# Substitutions in a nanobody against a DUF669 domain-containing protein

The starting design is a 124-residue nanobody that uses all three CDR loops to meet its target, a DUF669 domain-containing protein from an Armatimonadota bacterium. Nothing here is assayed: every structure and every effect on binding is a model's prediction.

Target sequence: MAMILTIQSTEPLPTGEYRVKLVELTTVDGKYGEQLRWKLEVAQGEYAGRTLTAFCSPSGNPASKCVRWVSALIGRPLQAGEQVDLATLVGKEARAVVIVKATPEGREVNSVQELLPLRPRPAREDATLLDD

Starting nanobody: QVQLQESGGGLVQAGGSLRLSCAASEHIPGINYMGWFRQAPGKEREFVAAIDGDGVNTYYADSVKGRFTISRDNAKRTQYLQMSSLKPEDTAVYYCAAELDYDGGPYESDYDYWGQGTQVTVSS

The two are predicted to dock like this:
């Protein structure tokens, strides 16, 4: 068995839209209370396997980032009174709008701006267009 | 480069009201929080209020709960702090701040962008 060490890239992903899979969703303590930490993995293309982290407050408000991102992963709008077991979201996919931006110190970083539901597919499954 | 600009400060009598505004010089994508802080002479800067980037959840220091309201106008890229029932203890320089949301970013860190501050003076 070969022991292989892969040197990971520290460059941010180029600004673009990526098909991602939710690989982890955990509760963390934030500065103003509980937050959800989303860990997303690029599912295909040149950057497949790269991960991105984002956060939101756990809010049931329909306008919230939390509800919008749950809705994107499920692939449909959520209804008033609906309950979602967040653990069931792991493994679901969405389109991530990812940008590169600079911190005040000038370091380039990624930010996940939004999650969107997957587009309706043509008769052939071919998601490479999302990476182009 | 992003600049935050506060306005609306001034002199007001105790029991009065003021509304502070904070405008960004350009769109800031990926805001985790917009916030207000204040610093009285000889004291450390303290948290006053925050609103998350989608404008949904708000947070307040105990000393201002029920008297101050933070809000955002997404169309104008402006946040506001409505201050009511003002007390002399609210006298301070008020600072607007923005915290970015980014991969590997510190959800427990300080804010990334700060305004220059606006003076609020509450006379008895």
């Amino acid at each position: 068995m070969a022991m292989i060490l892969t040197i990971q890239s520290t460059e941010p992903l180029p600004t673009g839209e990526y098909r991602v899979k939710l690989v982890e969703l955990t509760t963390v303590d934030g500065k103003y209370g509980e937050q959800l930490r989303w860990k997303l993995e690029v599912a295909q293309g040149e950057y497949a396997g790269r991960t991105l982290t984002a956060f939101c407050s756990p809010s049931g408000n329909p306008a919230s980032k939390c509800v919008r991102w749950v809705s994107a992963l499920i692939g449909r709008p959520l209804q008033a009174g609906e309950q979602v077991d967040l653990a069931t979201l792991v493994g679901k996919e969405a389109r991530a709008v990812v940008i590169v931006k600079a911190t005040p110190e000038g370091r380039e970083v990624n930010s996940v701006q939004e999650l969107l539901p997957l587009r309706p597919r043509p008769a052939r499954e071919d998601a490479t267009l999302l990476d182009d | 480069q992003v600049q935050l600009q506060e306005s609306g400060g001034g002199l007001v009598q105790a029991g009065g009201s003021l509304r502070l505004s904070c405008a960004a010089s350009e769109h800031i994508p990926g805001i985790n929080y917009m916030g207000w802080f204040r610093q009285a002479p000889g004291k450390e800067r303290e948290f006053v209020a925050a609103i998350d980037g989608d404008g949904v959840n708000t947070y307040y220091a105990d000393s201002v709960k029920g008297r101050f309201t933070i809000s955002r106008d997404n169309a104008k890229r402006t946040q506001y702090l409505q201050m009511s029932s003002l007390k002399p203890e609210d006298t301070a320089v008020y600072y607007c701040a923005a915290e970015l949301d980014y991969d590997g970013g510190p959800y427990e860190s300080d804010y990334d962008y700060w305004g220059q501050g606006t003076q609020v003076t509450v006379s008895s």

Numbering runs sequentially along each chain and follows no antibody scheme. Binder Y33, F47, A50, Y59 and Y111 surround Y32 on a target loop, while binder E99 forms a salt bridge with target K31. CDR2 lies along target residues 57 to 65. In CDR3, D101 pairs with target K65, D103 hydrogen-bonds to target strand residues T53 and N110, and Y107 rests against target V28, D29 and F55. This design is the first reference, the running best on which each trial is built.

## Trial 1: Y33L

With the reference as the baseline, Y33L lowers predicted affinity. The CDR1 tyrosine lies against target K31 and Y32 and hydrogen-bonds to target Q35. Leucine keeps only the Y32 contact. Binder Y111 now meets target K31, but apparently does not make up for the missing ring and hydroxyl.

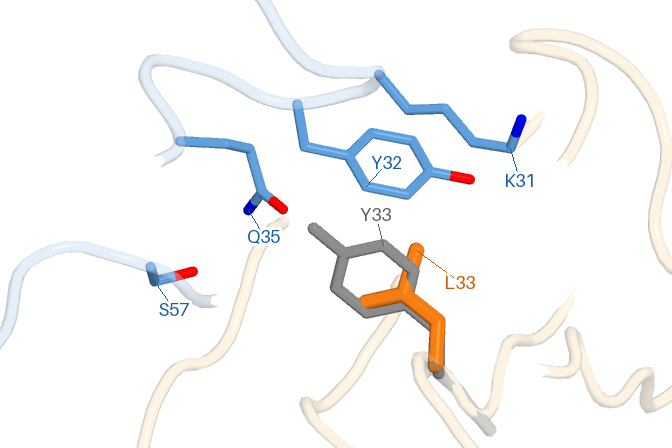
Y33L is shown with the old side chain in gray, the new one in orange, and target K31, Y32, Q35 and S57 in blue. Only one of the repeated predictions is pictured each time, with dashes for its possible hydrogen bonds; only those that persist from model to model count as bonds in the text.

## Trial 2: A50N and S109N

Together, A50N and S109N are a large predicted loss for binding. In the reference, A50 in CDR2 sits against target Y32, and the backbone of S109 in CDR3 bonds to target K31. The variant cannot be placed reliably on the target, so its contacts are unknown. Asparagine may crowd either site, but neither substitution can be blamed alone.

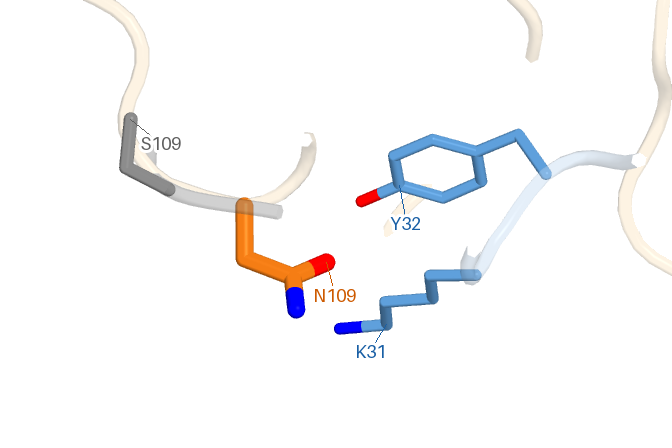
S109N is shown with target K31 and Y32.

## Trial 3: Y107V

The change is Y107V, and the computed verdict is stabilizing for binding. Valine keeps this CDR3 position against target V28 and F55 and gives up target D29. Elsewhere, binder N32 gains a hydrogen bond to target Q35, binder D52 to target S57, and binder D101 to the backbone of target F55. A compact hydrophobic group may let the loops settle closer. Y107V enters the reference.

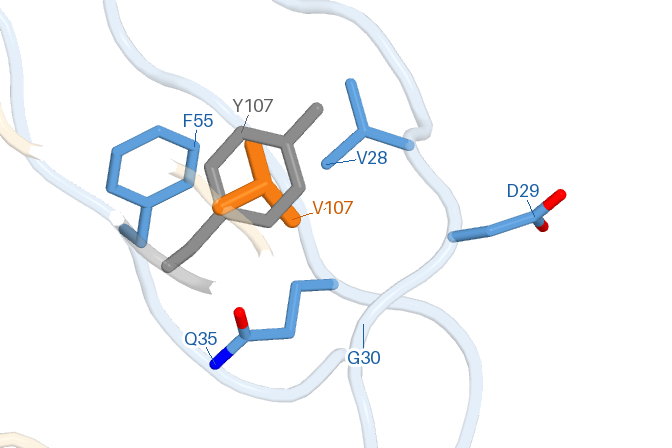
Y107V is shown with target V28, D29, G30, Q35 and F55.

## Trial 4: V107S

Relative to the new reference, V107S reduces modelled affinity. Valine's contacts with target V28 and F55 disappear, and serine finds no lasting partner. Binder D101 also loses its bond to the target F55 backbone, and binder E108 leaves target G30. Smallness alone seems insufficient here, probably because this patch needs a nonpolar partner.

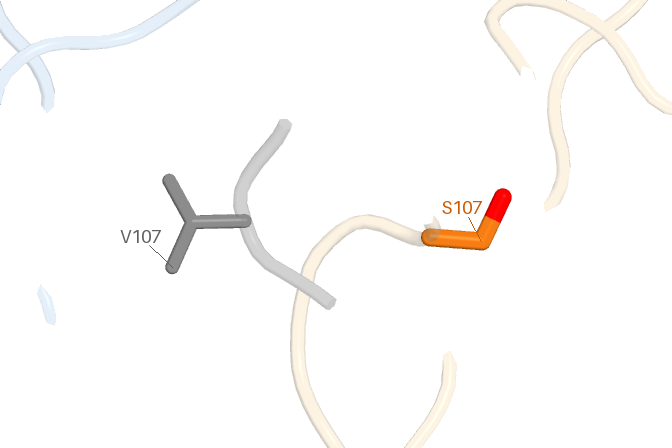
V107S is shown with the old binder laid onto the new pose and no target residue near enough to draw.

## Trial 5: S109G

S109G is a predicted gain for binding. Serine and glycine both hydrogen-bond to target K31 through the backbone, so the contacts do not explain the result. Glycine allows backbone angles that other residues disfavor, which might ease strain in CDR3. The reference now carries Y107V and S109G.

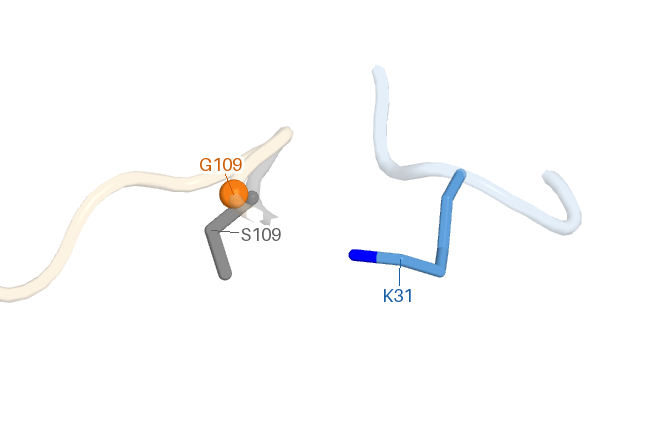
S109G is shown with target K31.

## Trial 6: G105D

For G105D, the modelled verdict is strongly destabilizing for binding. The CDR3 glycine only grazes target F55, and aspartate brushes target R37 and F55 without forming a salt bridge. Hydrogen bonds from binder N32, D52 and D103 to target Q35, S57 and T53, respectively, are lost. The loop may need glycine's flexibility, or may have no room for a charged group.

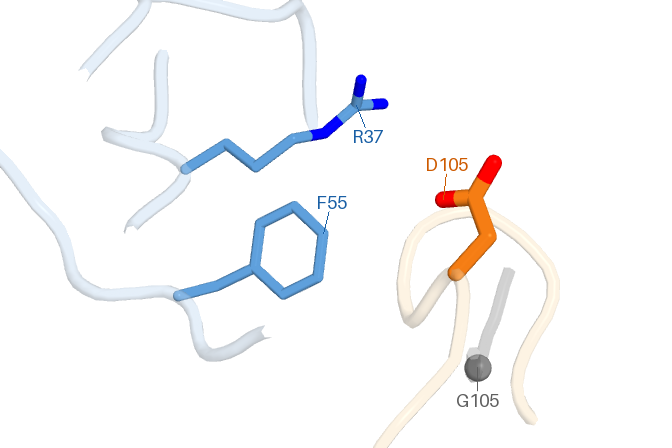
G105D is shown with target R37 and F55.

## Trial 7: Y33H

Against the reference, Y33H sharply lowers predicted affinity. Histidine stays against target Y32 but loses tyrosine's contact with target K31 and its bond to target Q35. The salt bridge from binder E99 to target K31 also goes, as do the links from binder N32 to target Q35 and binder D54 to target K65. A smaller, more polar ring seems unable to support this cluster.

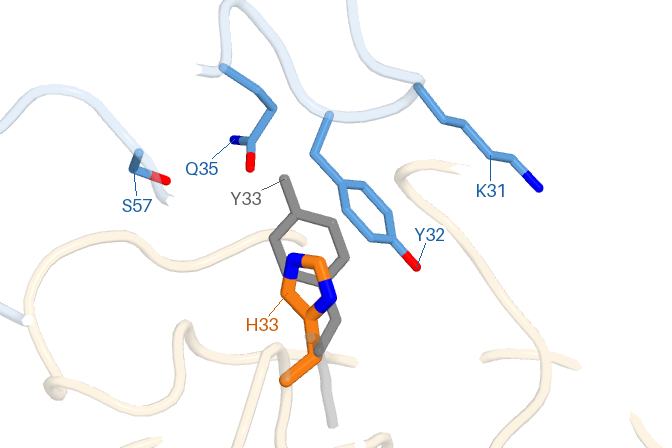
Y33H is shown with target K31, Y32, Q35 and S57.

## Trial 8: D103Q

D103Q is a computed loss for binding. The CDR3 aspartate fits against target L52 and N110, hydrogen-bonds to target T53, and pairs its backbone with that of target N110. Glutamine trades all this for a bond to the backbone of target T51. Other contacts shift too, including a new salt bridge from binder D54 to target R68. The longer, neutral side chain probably fits these strands less well.

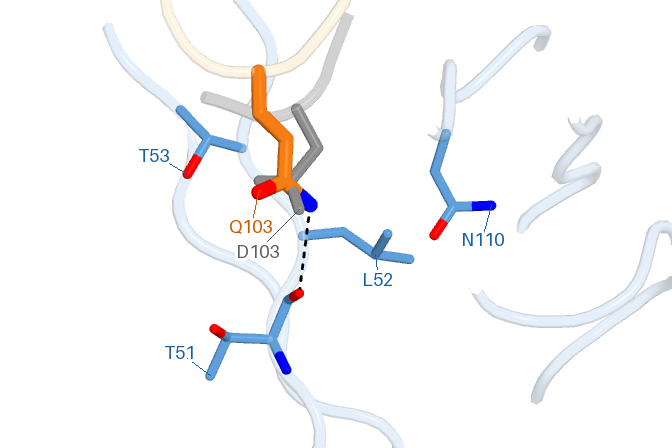
D103Q is shown with target T51, L52, T53 and N110.

## Trial 9: E108W

The variant E108W is predicted to destabilize binding. The CDR3 glutamate only skims target D29 and K31, whereas tryptophan lies against target D29 and G30 and bonds to the D29 backbone. However, binder N32, D54 and Y111 lose contacts with target Q35, K65 and K31, respectively. The bulky ring may gain its local fit by shifting the rest of the interface.

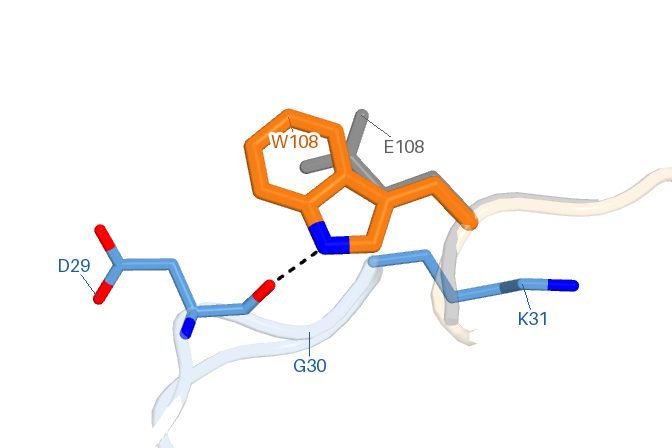
E108W is shown with target D29, G30 and K31.

## Trial 10: Y33L

With the current reference as the baseline, Y33L greatly lowers expected affinity. As in trial 1, leucine retains target Y32 but drops target K31 and Q35. Binder G30 also loses its backbone bond to target K101, while binder D54 gains a salt bridge to target R68. Tyrosine's reach and hydroxyl appear to remain important after the CDR3 changes.

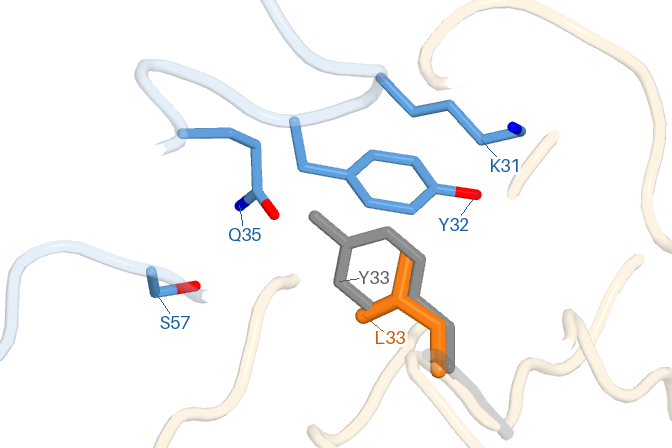
Y33L is shown with target K31, Y32, Q35 and S57.

## Trial 11: V107Y

The reversion V107Y is a predicted loss for binding. Tyrosine keeps valine's contacts with target V28 and F55 and regains target D29, so touching more of the target is no guarantee of improvement. Taken with trials 3 and 4, this suggests a preference for a hydrophobic side chain of modest size.

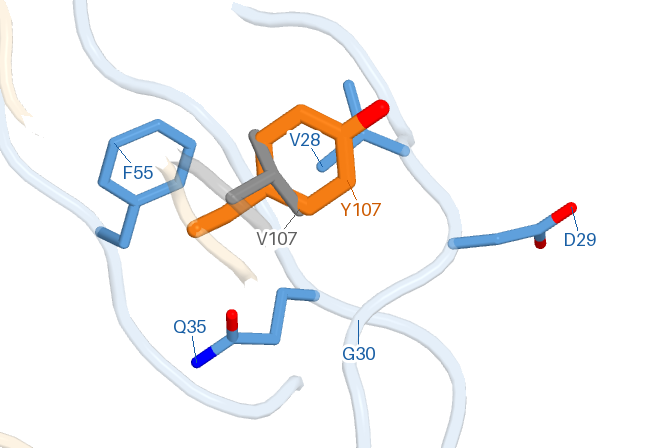
V107Y is shown with target V28, D29, G30, Q35 and F55.

## Trial 12: N57S and P106N

The changes are N57S and P106N, and the computed verdict is stabilizing for binding. In CDR2, serine has the same marginal contact with target S57 and S59 as asparagine does. In CDR3, proline has no stable partner, and its replacement just brushes target F55.

The clearer change is next door: binder V107 leaves target V28 for target G30, and its backbone now hydrogen-bonds to target K31. The bond from binder N32 to target Q35 is lost. Removing proline may free the loop to make this shift, but neither substitution is tested alone. Both join the reference.

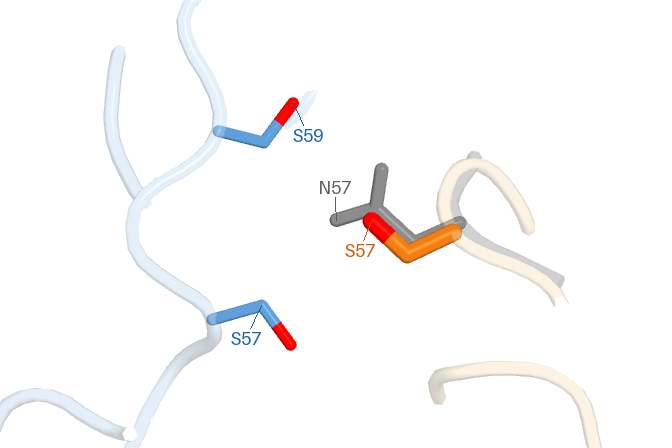
N57S is shown with target S57 and S59.

## Trial 13: D101I

Compared with this reference, D101I steeply lowers modelled affinity. The CDR3 aspartate forms a salt bridge with target K65, and its backbone bonds to target K101 and S111. Isoleucine only rests against target F55. Binder D103 and G104 also lose bonds to target T53, and binder G30 to target Q113. The charge pair likely helps hold this stretch of CDR3 in place.

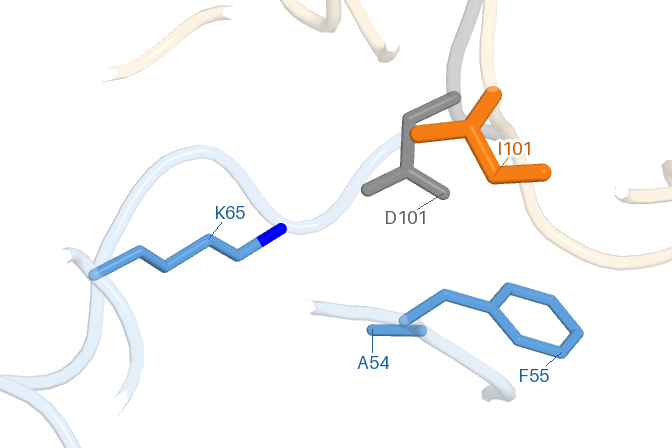
D101I is shown with target A54, F55 and K65.

## Trial 14: Y59I

Y59I is a large computed loss for binding. Isoleucine keeps this CDR2 position against target Y32 but cannot make tyrosine's hydrogen bond to target S57. Binder D52 loses its bond there too. Among other rearrangements, binder Y33 leaves target K31 and bonds to target S57. Hydrophobic contact alone seems a poor replacement for a ring that also carries a hydroxyl.

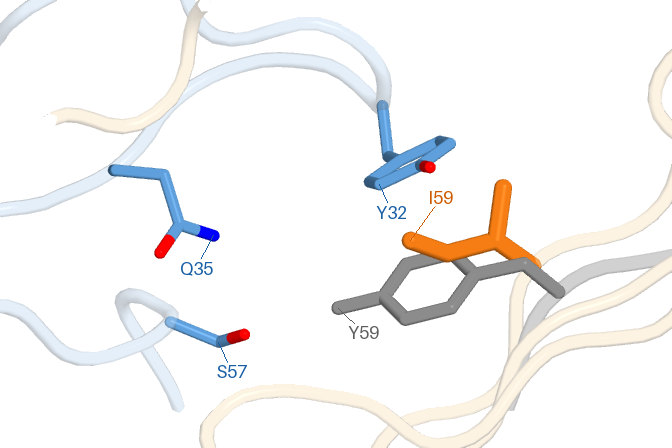
Y59I is shown with target Y32, Q35 and S57.

## Trial 15: D54E

For D54E, the predicted verdict is destabilizing for binding. The CDR2 aspartate nestles against target S64 and K65 and bonds to the K65 backbone. Glutamate still meets K65 and reaches target R68 for a salt bridge, but gives up S64 and the backbone bond. Binder Y33 and D52 also lose target K31 and S57, respectively. Since the charge is unchanged, length is the likely cause.

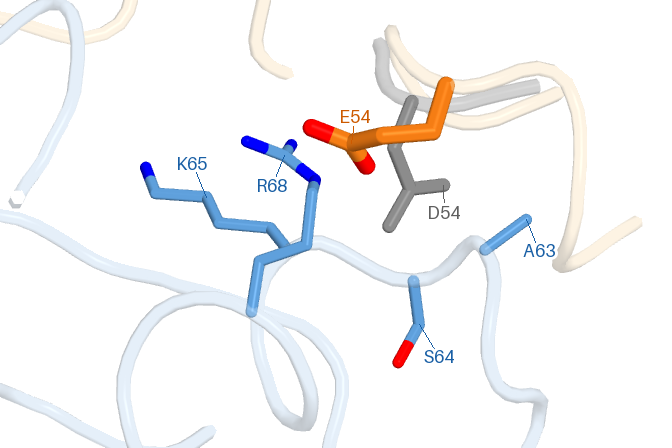
D54E is shown with target A63, S64, K65 and R68.

## Trial 16: Y111S

With the reference as the baseline, Y111S lowers predicted affinity. Serine preserves a hydrogen bond to target Y32 but loses the CDR3 ring's close fit against target K31 and Y32. Neighboring hydrogen bonds rearrange, and binder Y33 also leaves target K31. The aromatic surface appears to contribute something a hydroxyl alone cannot.

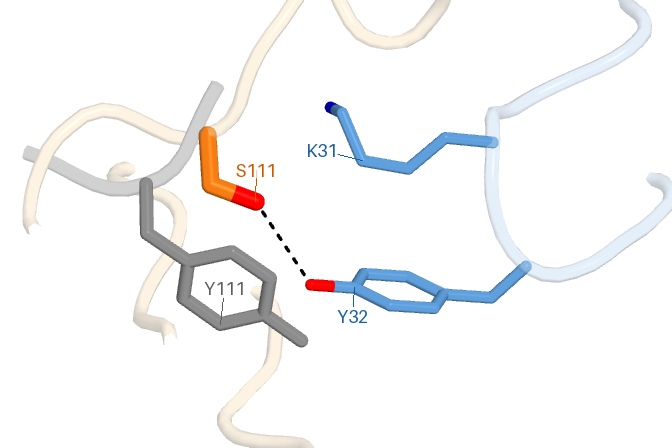
Y111S is shown with target K31 and Y32.

## Trial 17: I31L

I31L is predicted to be binding-neutral. Neither side chain at this CDR1 position keeps a persistent contact with the target, which fits an exchange of similar residues having little effect. The reference retains isoleucine.

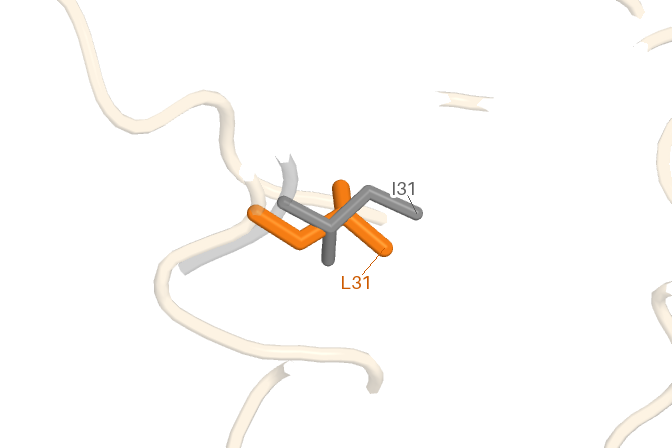
I31L is shown with no target residue near enough to draw.

## The final design

The best design is the reference from trial 12, carrying N57S, P106N, Y107V and S109G. It is predicted to bind far better than the start, and its interface is modelled with confidence.

Final nanobody: QVQLQESGGGLVQAGGSLRLSCAASEHIPGINYMGWFRQAPGKEREFVAAIDGDGVSTYYADSVKGRFTISRDNAKRTQYLQMSSLKPEDTAVYYCAAELDYDGGNVEGDYDYWGQGTQVTVSS

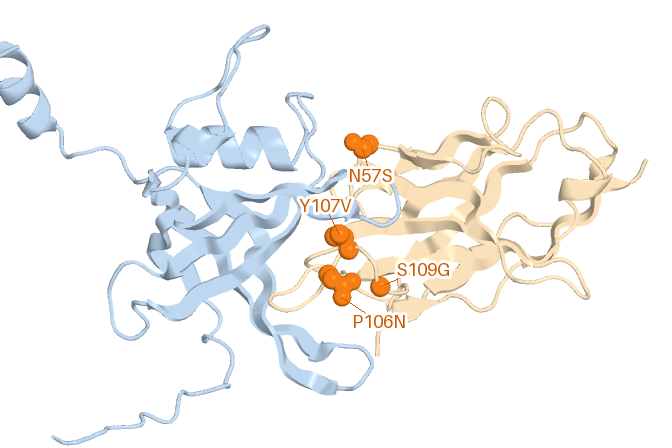
The whole final complex is shown with the target in pale blue, the binder in pale orange, and side chains that differ from the start as orange spheres.

## What this target wants from a binder

The predictions favor tyrosines at binder positions 33, 59 and 111, where they enclose target Y32 and supply hydrogen bonds. They also favor aspartate at binder 54 by the target K65 backbone, at 101 opposite that lysine's charge, and at 103 against target T53 and N110. Every replacement tried at these positions weakens predicted binding.

In the middle of CDR3, the predictions favor a compact hydrophobic valine at 107 and glycines at 105 and 109. Binder S57 and N106 are supported only as a pair, and binder position 31 tolerates leucine.

The substitutions to avoid shrink the tyrosines around target Y32, lengthen or neutralize the anchoring aspartates, put serine at binder 107 or aspartate at 105, or place a large ring at 107 or 108. The pairing of A50N with S109N is also disfavored. A new contact, such as the salt bridge to target R68, brings no predicted gain in the variants where it comes at the cost of these anchors.